Student: The target is an Fe2OG dioxygenase domain-containing protein from Archangiaceae: MAVSPRATVAERSWESLRPGTSDFLSVLDAHLGVRIPGFLPPSECAALARRVYAGRPFWISDFGGVQFTLGRAWYTHLEQDREDEYFANARTSDAVVERMLPGLQSRLCEAISTLVGAPAVKREGWCGPGVHIFPAGEWLSHNGGDVHFDNEGLSDEQCARRSRALTLVLMLQPPESGGALRLWDVTFAGTDDVSERELQSPRAEVDYQVGELLVLDSYRLHQIQPFTGTRDRISATAHAAWDESGSCWEVWF

The starting binder is a nanobody, numbered sequentially along its chain: EVQLVESGGGLVRAGGSLRLSCAASLRKFEFLLHSMGWFRQDPGKEREFVAAISGKGRIKSYPDSVKGRFTISKDNARNAVYLQMNNLKPEDTAVYYCAVAPSFGRGAEDYDYWGQGTQVTVSS

The two are predicted to dock like this:
Amino acid sequence: MAVSPRATVAERSWESLRPGTSDFLSVLDAHLGVRIPGFLPPSECAALARRVYAGRPFWISDFGGVQFTLGRAWYTHLEQDREDEYFANARTSDAVVERMLPGLQSRLCEAISTLVGAPAVKREGWCGPGVHIFPAGEWLSHNGGDVHFDNEGLSDEQCARRSRALTLVLMLQPPESGGALRLWDVTFAGTDDVSERELQSPRAEVDYQVGELLVLDSYRLHQIQPFTGTRDRISATAHAAWDESGSCWEVWF
Amino acid sequence: EVQLVESGGGLVRAGGSLRLSCAASLRKFEFLLHSMGWFRQDPGKEREFVAAISGKGRIKSYPDSVKGRFTISKDNARNAVYLQMNNLKPEDTAVYYCAVAPSFGRGAEDYDYWGQGTQVTVSS
């Protein structure tokens, strides 16, 4: 019986993902997500995490202080009715991220470009990639994140056309225990409604390690799991989608 | 302690519609993080799952018995959750309860706080 093994997460080394020889999007289509361990050395991640903390005066507080970002994330602003603030502060957001984490945004855009085999550039007028800080011992560590898709940055036309979209997460500082990403064999099909059958669909959990990239289809149903210990969960995130008119991938936070 | 107050129940003929509302005493930002659900109960039976909505409101879930007829929604500005019930049938007659949980769930055991209930009666 030829049943698709989509209930699995693939693992690929960064070195194997060369421009012009990679079929990464085909691997992503065949799996719930792709882990790329060893993208950055642990010592470099530790240095970046220290700079994230040094940037604490610039952290954006979300949902009454239960989570933070360095740079401005689209989904948090959308969910808090702060869309105007997101766009009005895009240049400032990018300047803060570049000051505190020099080269992070360009490195993530270059990584996406390598993976997809096409140019990847920051989306004009939007905030570029940034960092999520989920504090230990707070609401998110106890309860986990919401079950969701990452399609918030896609227009109705992009969703209707099913424009290619992905989410790239770089783990800078994992929690001491837990905090895996749960991924379902469910993708966005034009509605946020999810049936009982879909919630019972095959799933996997990914414990991504320091310096690891996790890449998923932005239409993939997923949820961050609870975590324990005293260490904050810190990750850099980039969302990307194919822009037909510009023949490139656009990247944002 | 979270207070939940349902409203909008009543008597309606089969084929009709009702809209239930539930106001939550959560702070605005806490409401965004909490999942909400609707359950219903006949006398002498356990509560039956009717609908759930995730904290951000993007994921909704229904049992087959109501899918396509009932729609759950959240209004984050008003700290309220709604249940739009269309094409009502006599078997939809029950007391409907609003409930809140820190994470998305479909079982009554997943929910920490419950409203007092509102009666919905569907006549033939």

Tutor: Every structure and binding effect we discuss is predicted by computation rather than measured.

Student: In the first trial, what happens to binding in the L33H variant?

Tutor: It likely drops sharply. L33, in the binder's CDR1, rests against the target's V66 and W139, and with histidine no reliable pose emerges. That greasy patch probably suits leucine better than a polar ring.

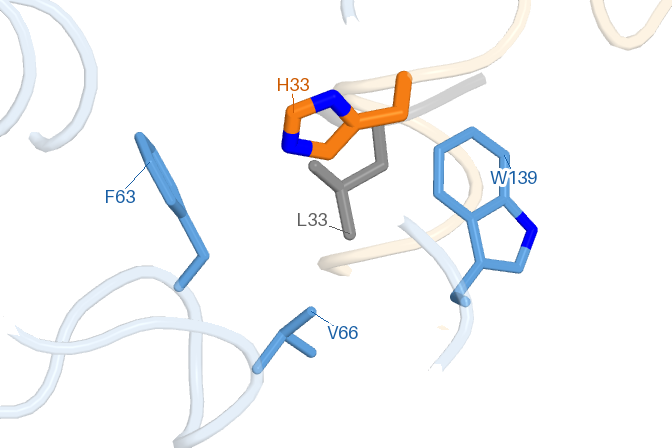
L33H beside target F63, V66 and W139; close-ups show the old side chain gray, the new one orange and target residues blue. These views use one predicted model apiece and draw its polar contacts as dashes; the text counts only contacts that most of the models share.

Student: How does K60Y affect recognition of the target?

Tutor: Predicted recognition suffers badly. K60, in CDR2, lies against the target's D193 and forms a backbone-to-backbone hydrogen bond with V194. The tyrosine variant cannot be placed with confidence, perhaps because a bulky ring hinders that close approach of the chains.

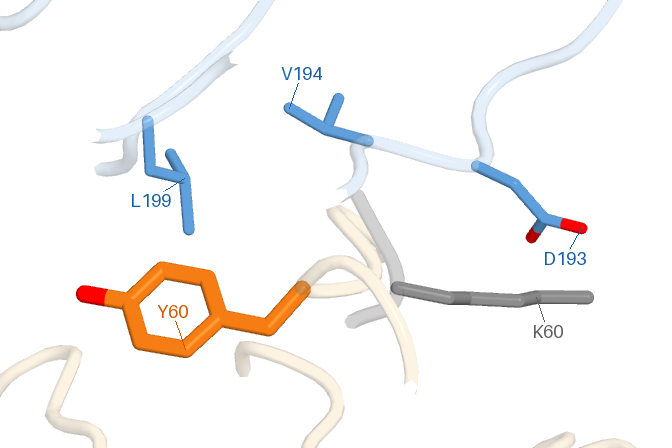
K60Y laid onto the earlier design's pose, with target D193, V194 and L199.

Student: Would I59R compromise the binder's hold?

Tutor: Yes, probably severely. I59 in CDR2 nestles among the target's V147, H148, F149, V194 and L221. Arginine yields no trustworthy pose, plausibly because it brings a long, charged side chain into a largely hydrophobic pocket.

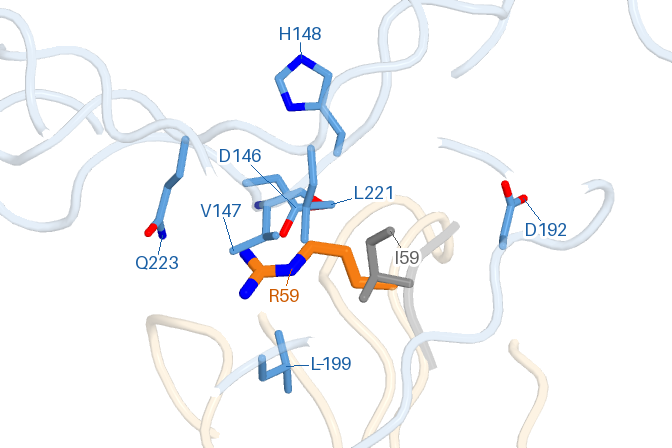
I59R laid onto the earlier design's pose, with target V147, H148, D192 and L221 among the residues drawn.

Student: Does R58I leave affinity intact?

Tutor: Yes, predicted affinity is about the same. R58 in CDR2 hydrogen-bonds to the target's N151 and forms salt bridges with E152 and D192. Isoleucine gives up those bonds and leans on H148, F149 and D192, while the binder's K60 gains a salt bridge to target D193. The gains may offset the losses. The starting design remains the incumbent, our best so far.

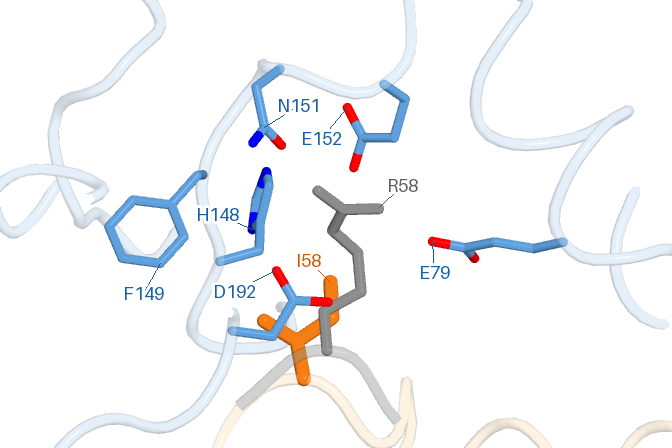
R58I with target H148, F149, N151, E152 and D192.

Student: What verdict would you give K60L?

Tutor: Strongly unfavourable; modelled binding falls a long way. Lysine's contact with the target's D193 and its backbone bond to V194 give way to an uncertain pose. Leucine may sit poorly beside that acidic loop, though the contacts do not establish a cause.

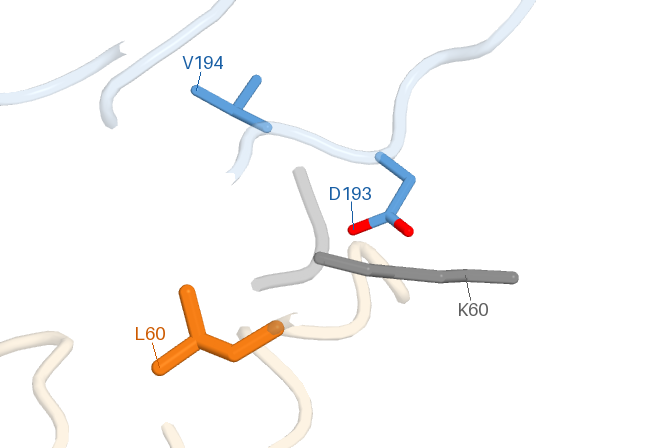
K60L with target D193 and V194.

Student: Is S61D an upgrade over the incumbent?

Tutor: No, it is a predicted downgrade. S61 in CDR2 only grazes the target's V194, S195 and E196, yet aspartate leaves the pose in doubt. Repulsion from E196 and nearby acidic residues is a reasonable guess.

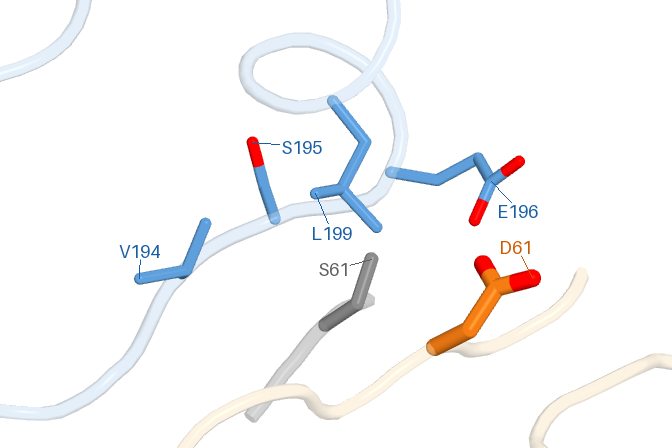
S61D with target V194, S195, E196 and L199.

Student: What happens to binding with I59F?

Tutor: It likely goes down. Isoleucine fits the pocket that includes the target's H148, F149 and V194, whereas phenylalanine finds no dependable placement. Taken with the arginine result, this suggests that size and shape matter here, and hydrophobicity alone is not enough.

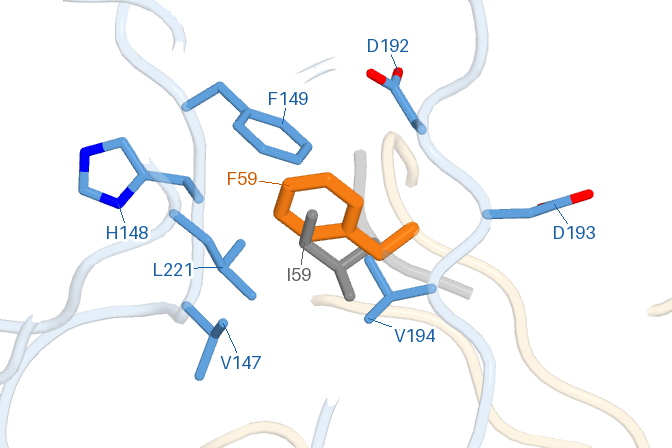
I59F with target V147, H148, F149, V194 and L221.

Student: Can you help me understand how G55K affects recognition?

Tutor: Recognition is expected to suffer greatly. G55 in CDR2 hydrogen-bonds through its backbone to the target's D146. Lysine might seem a good partner for an aspartate, but no convincing complex results. The loop may need glycine's tiny size or its freedom to adopt unusual backbone angles.

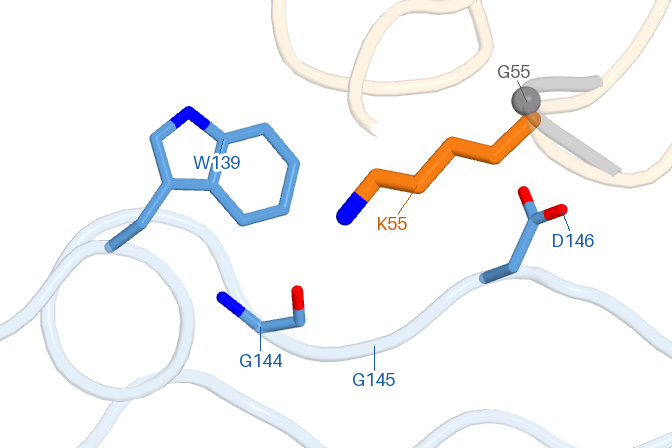
G55K laid onto the earlier design's pose, with target W139, G144, G145 and D146.

Student: Would K60T weaken the binder's hold?

Tutor: Unlikely; the hold would probably tighten a great deal. Threonine loses lysine's contact with the target's D193, but keeps the backbone bond to V194 and adds one to D192. In CDR3, the binder's S103 also gains a hydrogen bond to the backbone of target N143. Threonine may let the backbones pair more fully. K60T is carried forward in the new incumbent.

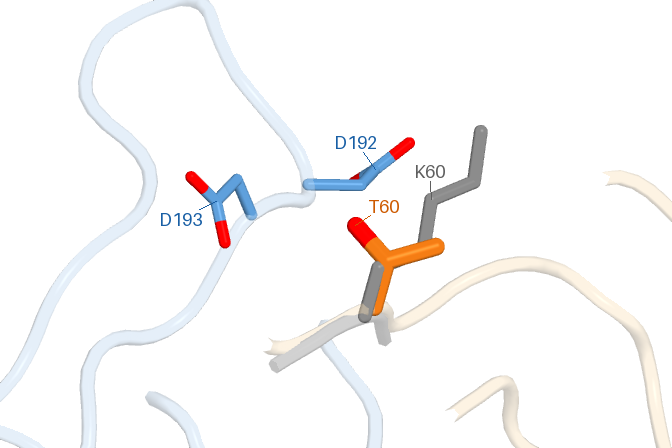
K60T with target D192 and D193.

Student: Does L33A preserve that incumbent's affinity?

Tutor: No, predicted affinity drops steeply. The binder's L33 now touches the target's F63 as well as V66 and W139, and the alanine variant has no well-defined pose. Alanine is probably too short to fill this patch. Together with histidine, it points to a need for nonpolar bulk.

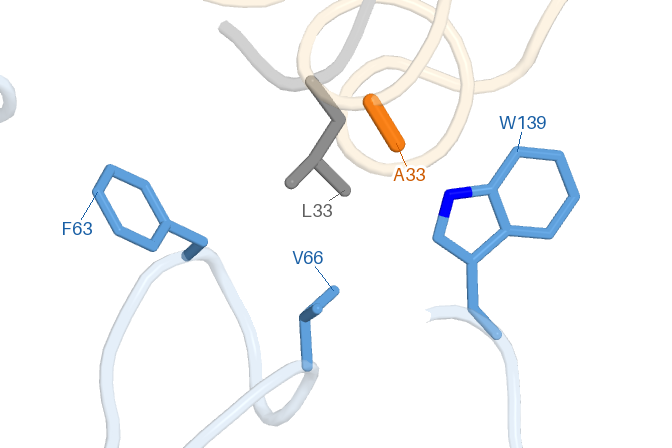
L33A with target F63, V66 and W139.

Student: What is your verdict on R106V?

Tutor: Favourable; computed binding goes up. R106 in CDR3 contacts the target's E196 and L199, with a salt bridge to E196. Valine merely brushes both, while the binder's F104 gains contact with target V147. An exposed salt bridge can be worth little, and a smaller side chain may let CDR3 settle better. R106V joins K60T in the incumbent.

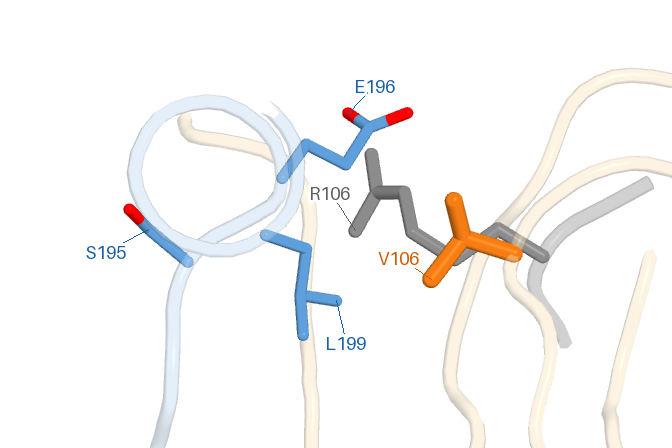
R106V with target S195, E196 and L199.

Student: Does P102K improve on the incumbent?

Tutor: No, it is an expected step down. Both proline and lysine at this CDR3 position lie against the target's W139 and N143, but the binder's S103 loses its hydrogen bond to the N143 backbone. Proline's rigidity may hold its neighbour in place for that bond.

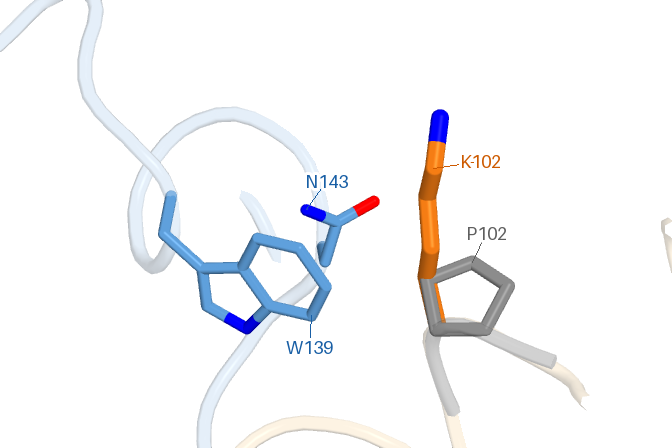
P102K with target W139 and N143.

Student: What does K56S do to binding?

Tutor: It likely goes up. K56 in CDR2 touches the target's F63, E79 and D146, with a backbone hydrogen bond to D146. Serine keeps that bond and the E79 contact, and adds a side-chain hydrogen bond to D146. This seems to outweigh losing the contact with F63 and the one between binder I59 and target V147. The incumbent now carries K56S too.

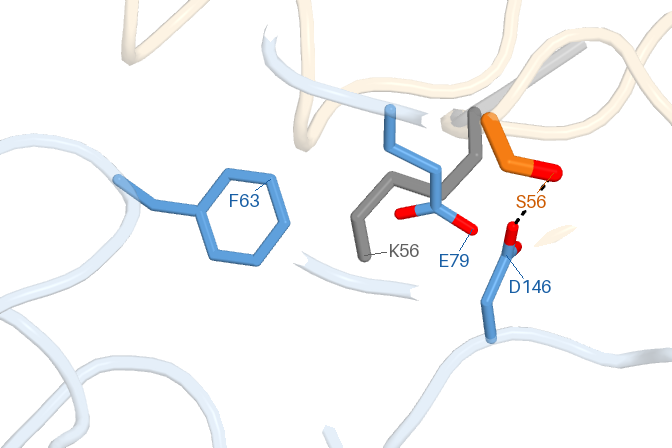
K56S with target F63, E79 and D146.

Student: How does T60Q affect recognition?

Tutor: Predicted recognition looks essentially the same. Glutamine makes the same backbone bonds to the target's D192 and V194 as threonine, so the pairing apparently does not require threonine's hydroxyl or branched shape. The incumbent keeps T60.

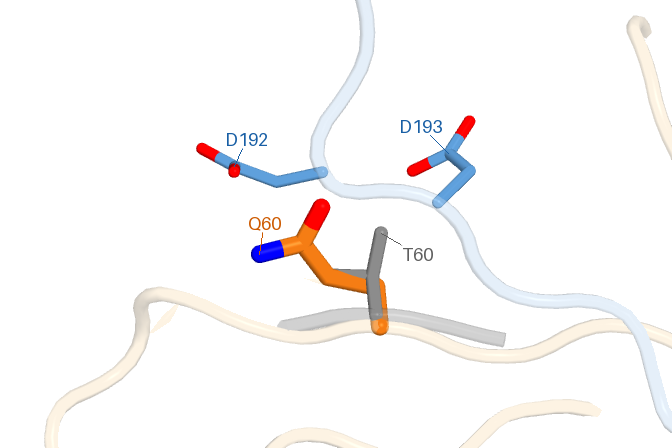
T60Q with target D192 and D193.

Student: Would T60Y compromise the hold?

Tutor: Yes, likely by a wide margin. Tyrosine reaches the target's L199, but the backbone bonds to D192 and V194 disappear, as does the contact between binder F104 and target V147. The ring seems to disrupt the pairing, consistent with the earlier K60Y result.

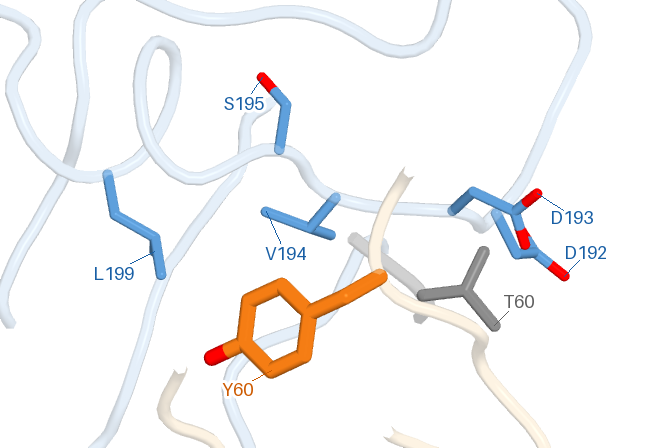
T60Y with target D192, D193, V194, S195 and L199.

Student: Does T60V leave affinity intact?

Tutor: Yes, modelled affinity holds steady. Valine, close to threonine in shape, preserves the backbone bonds to the target's D192 and V194 and also touches D193. T60 stays. Since nonpolar valine and longer glutamine both fit, neither polarity nor length alone explains leucine's poor showing.

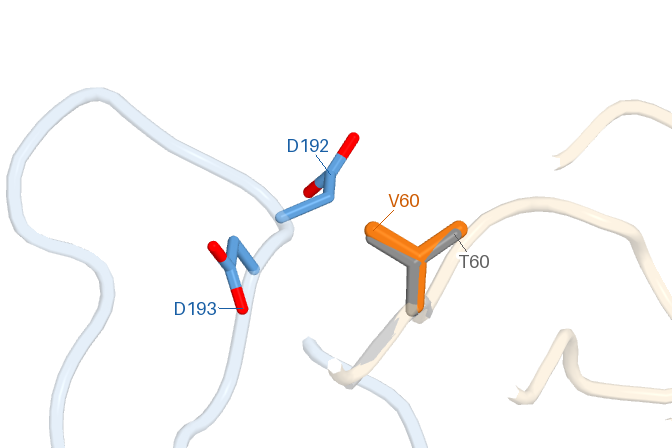
T60V with target D192 and D193.

Student: How would you judge S54R?

Tutor: Strongly unfavourable; predicted binding falls sharply. S54 in CDR2 sits at the fringe of the target's D146 and V147. Arginine forms salt bridges with E79 and D146 and a hydrogen bond to the V147 backbone. Elsewhere, binder R58 gains a salt bridge to target D192, binder I59 touches D192, and binder S61 bonds to the backbone of target E196. However, the binder's G55 and S56 lose all their hydrogen bonds to D146. Arginine probably displaces a snug arrangement worth more than the new contacts, so the incumbent stands.

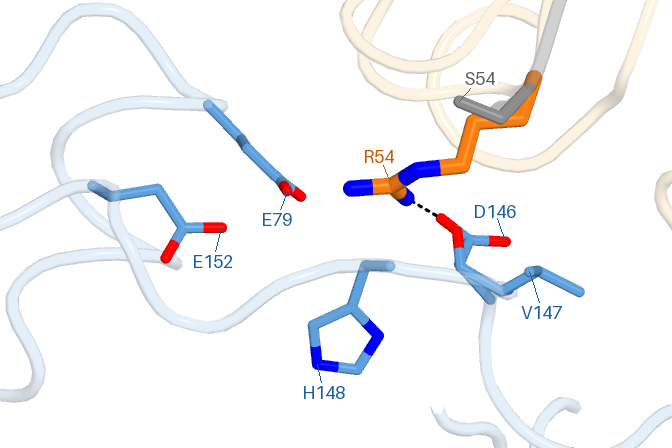
S54R with target E79, D146, V147, H148 and E152.

Student: Which design comes out best overall?

Tutor: The one combining K56S, K60T and R106V, which has a confidently modelled interface and is predicted to bind far better than the start: EVQLVESGGGLVRAGGSLRLSCAASLRKFEFLLHSMGWFRQDPGKEREFVAAISGSGRITSYPDSVKGRFTISKDNARNAVYLQMNNLKPEDTAVYYCAVAPSFGVGAEDYDYWGQGTQVTVSS

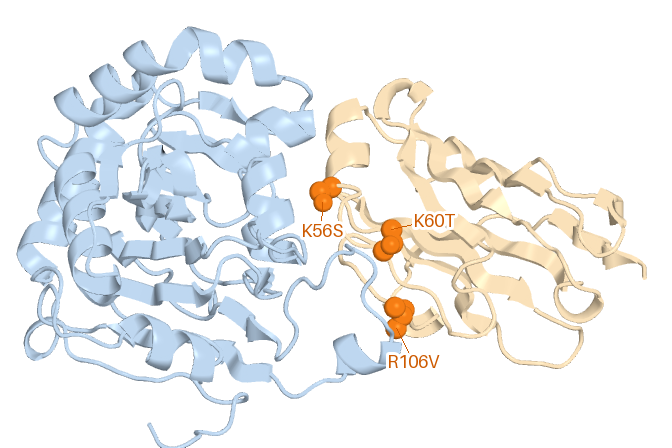
The whole final complex, with the target pale blue, the binder pale orange and side chains that differ from the start as orange spheres.

Student: So what does this target want from a binder?

Tutor: The predictions favor well-fitted hydrophobic contacts and close hydrogen bonding by CDR2. Keep leucine at binder position 33 against the target's F63, V66 and W139, and isoleucine at 59 against H148, F149 and V194. Around target D146, they favor small binder residues: serine at 54, glycine at 55 and serine at 56. Binder position 60 should allow backbone pairing with target D192 and V194, as threonine, glutamine and valine do. In CDR3, they favor proline at 102, which appears to support the bond from S103 to target N143, and valine over arginine at 106. Binder position 58 accepts arginine or isoleucine.

The substitutions to avoid are histidine or alanine at 33, arginine or phenylalanine at 59, tyrosine, leucine or a return to lysine at 60, and aspartate at 61. Although this face of the target is rich in acidic residues, the predictions also disfavor adding positive charge at 54, 55 or 102, where fit appears to matter more than electrostatic attraction.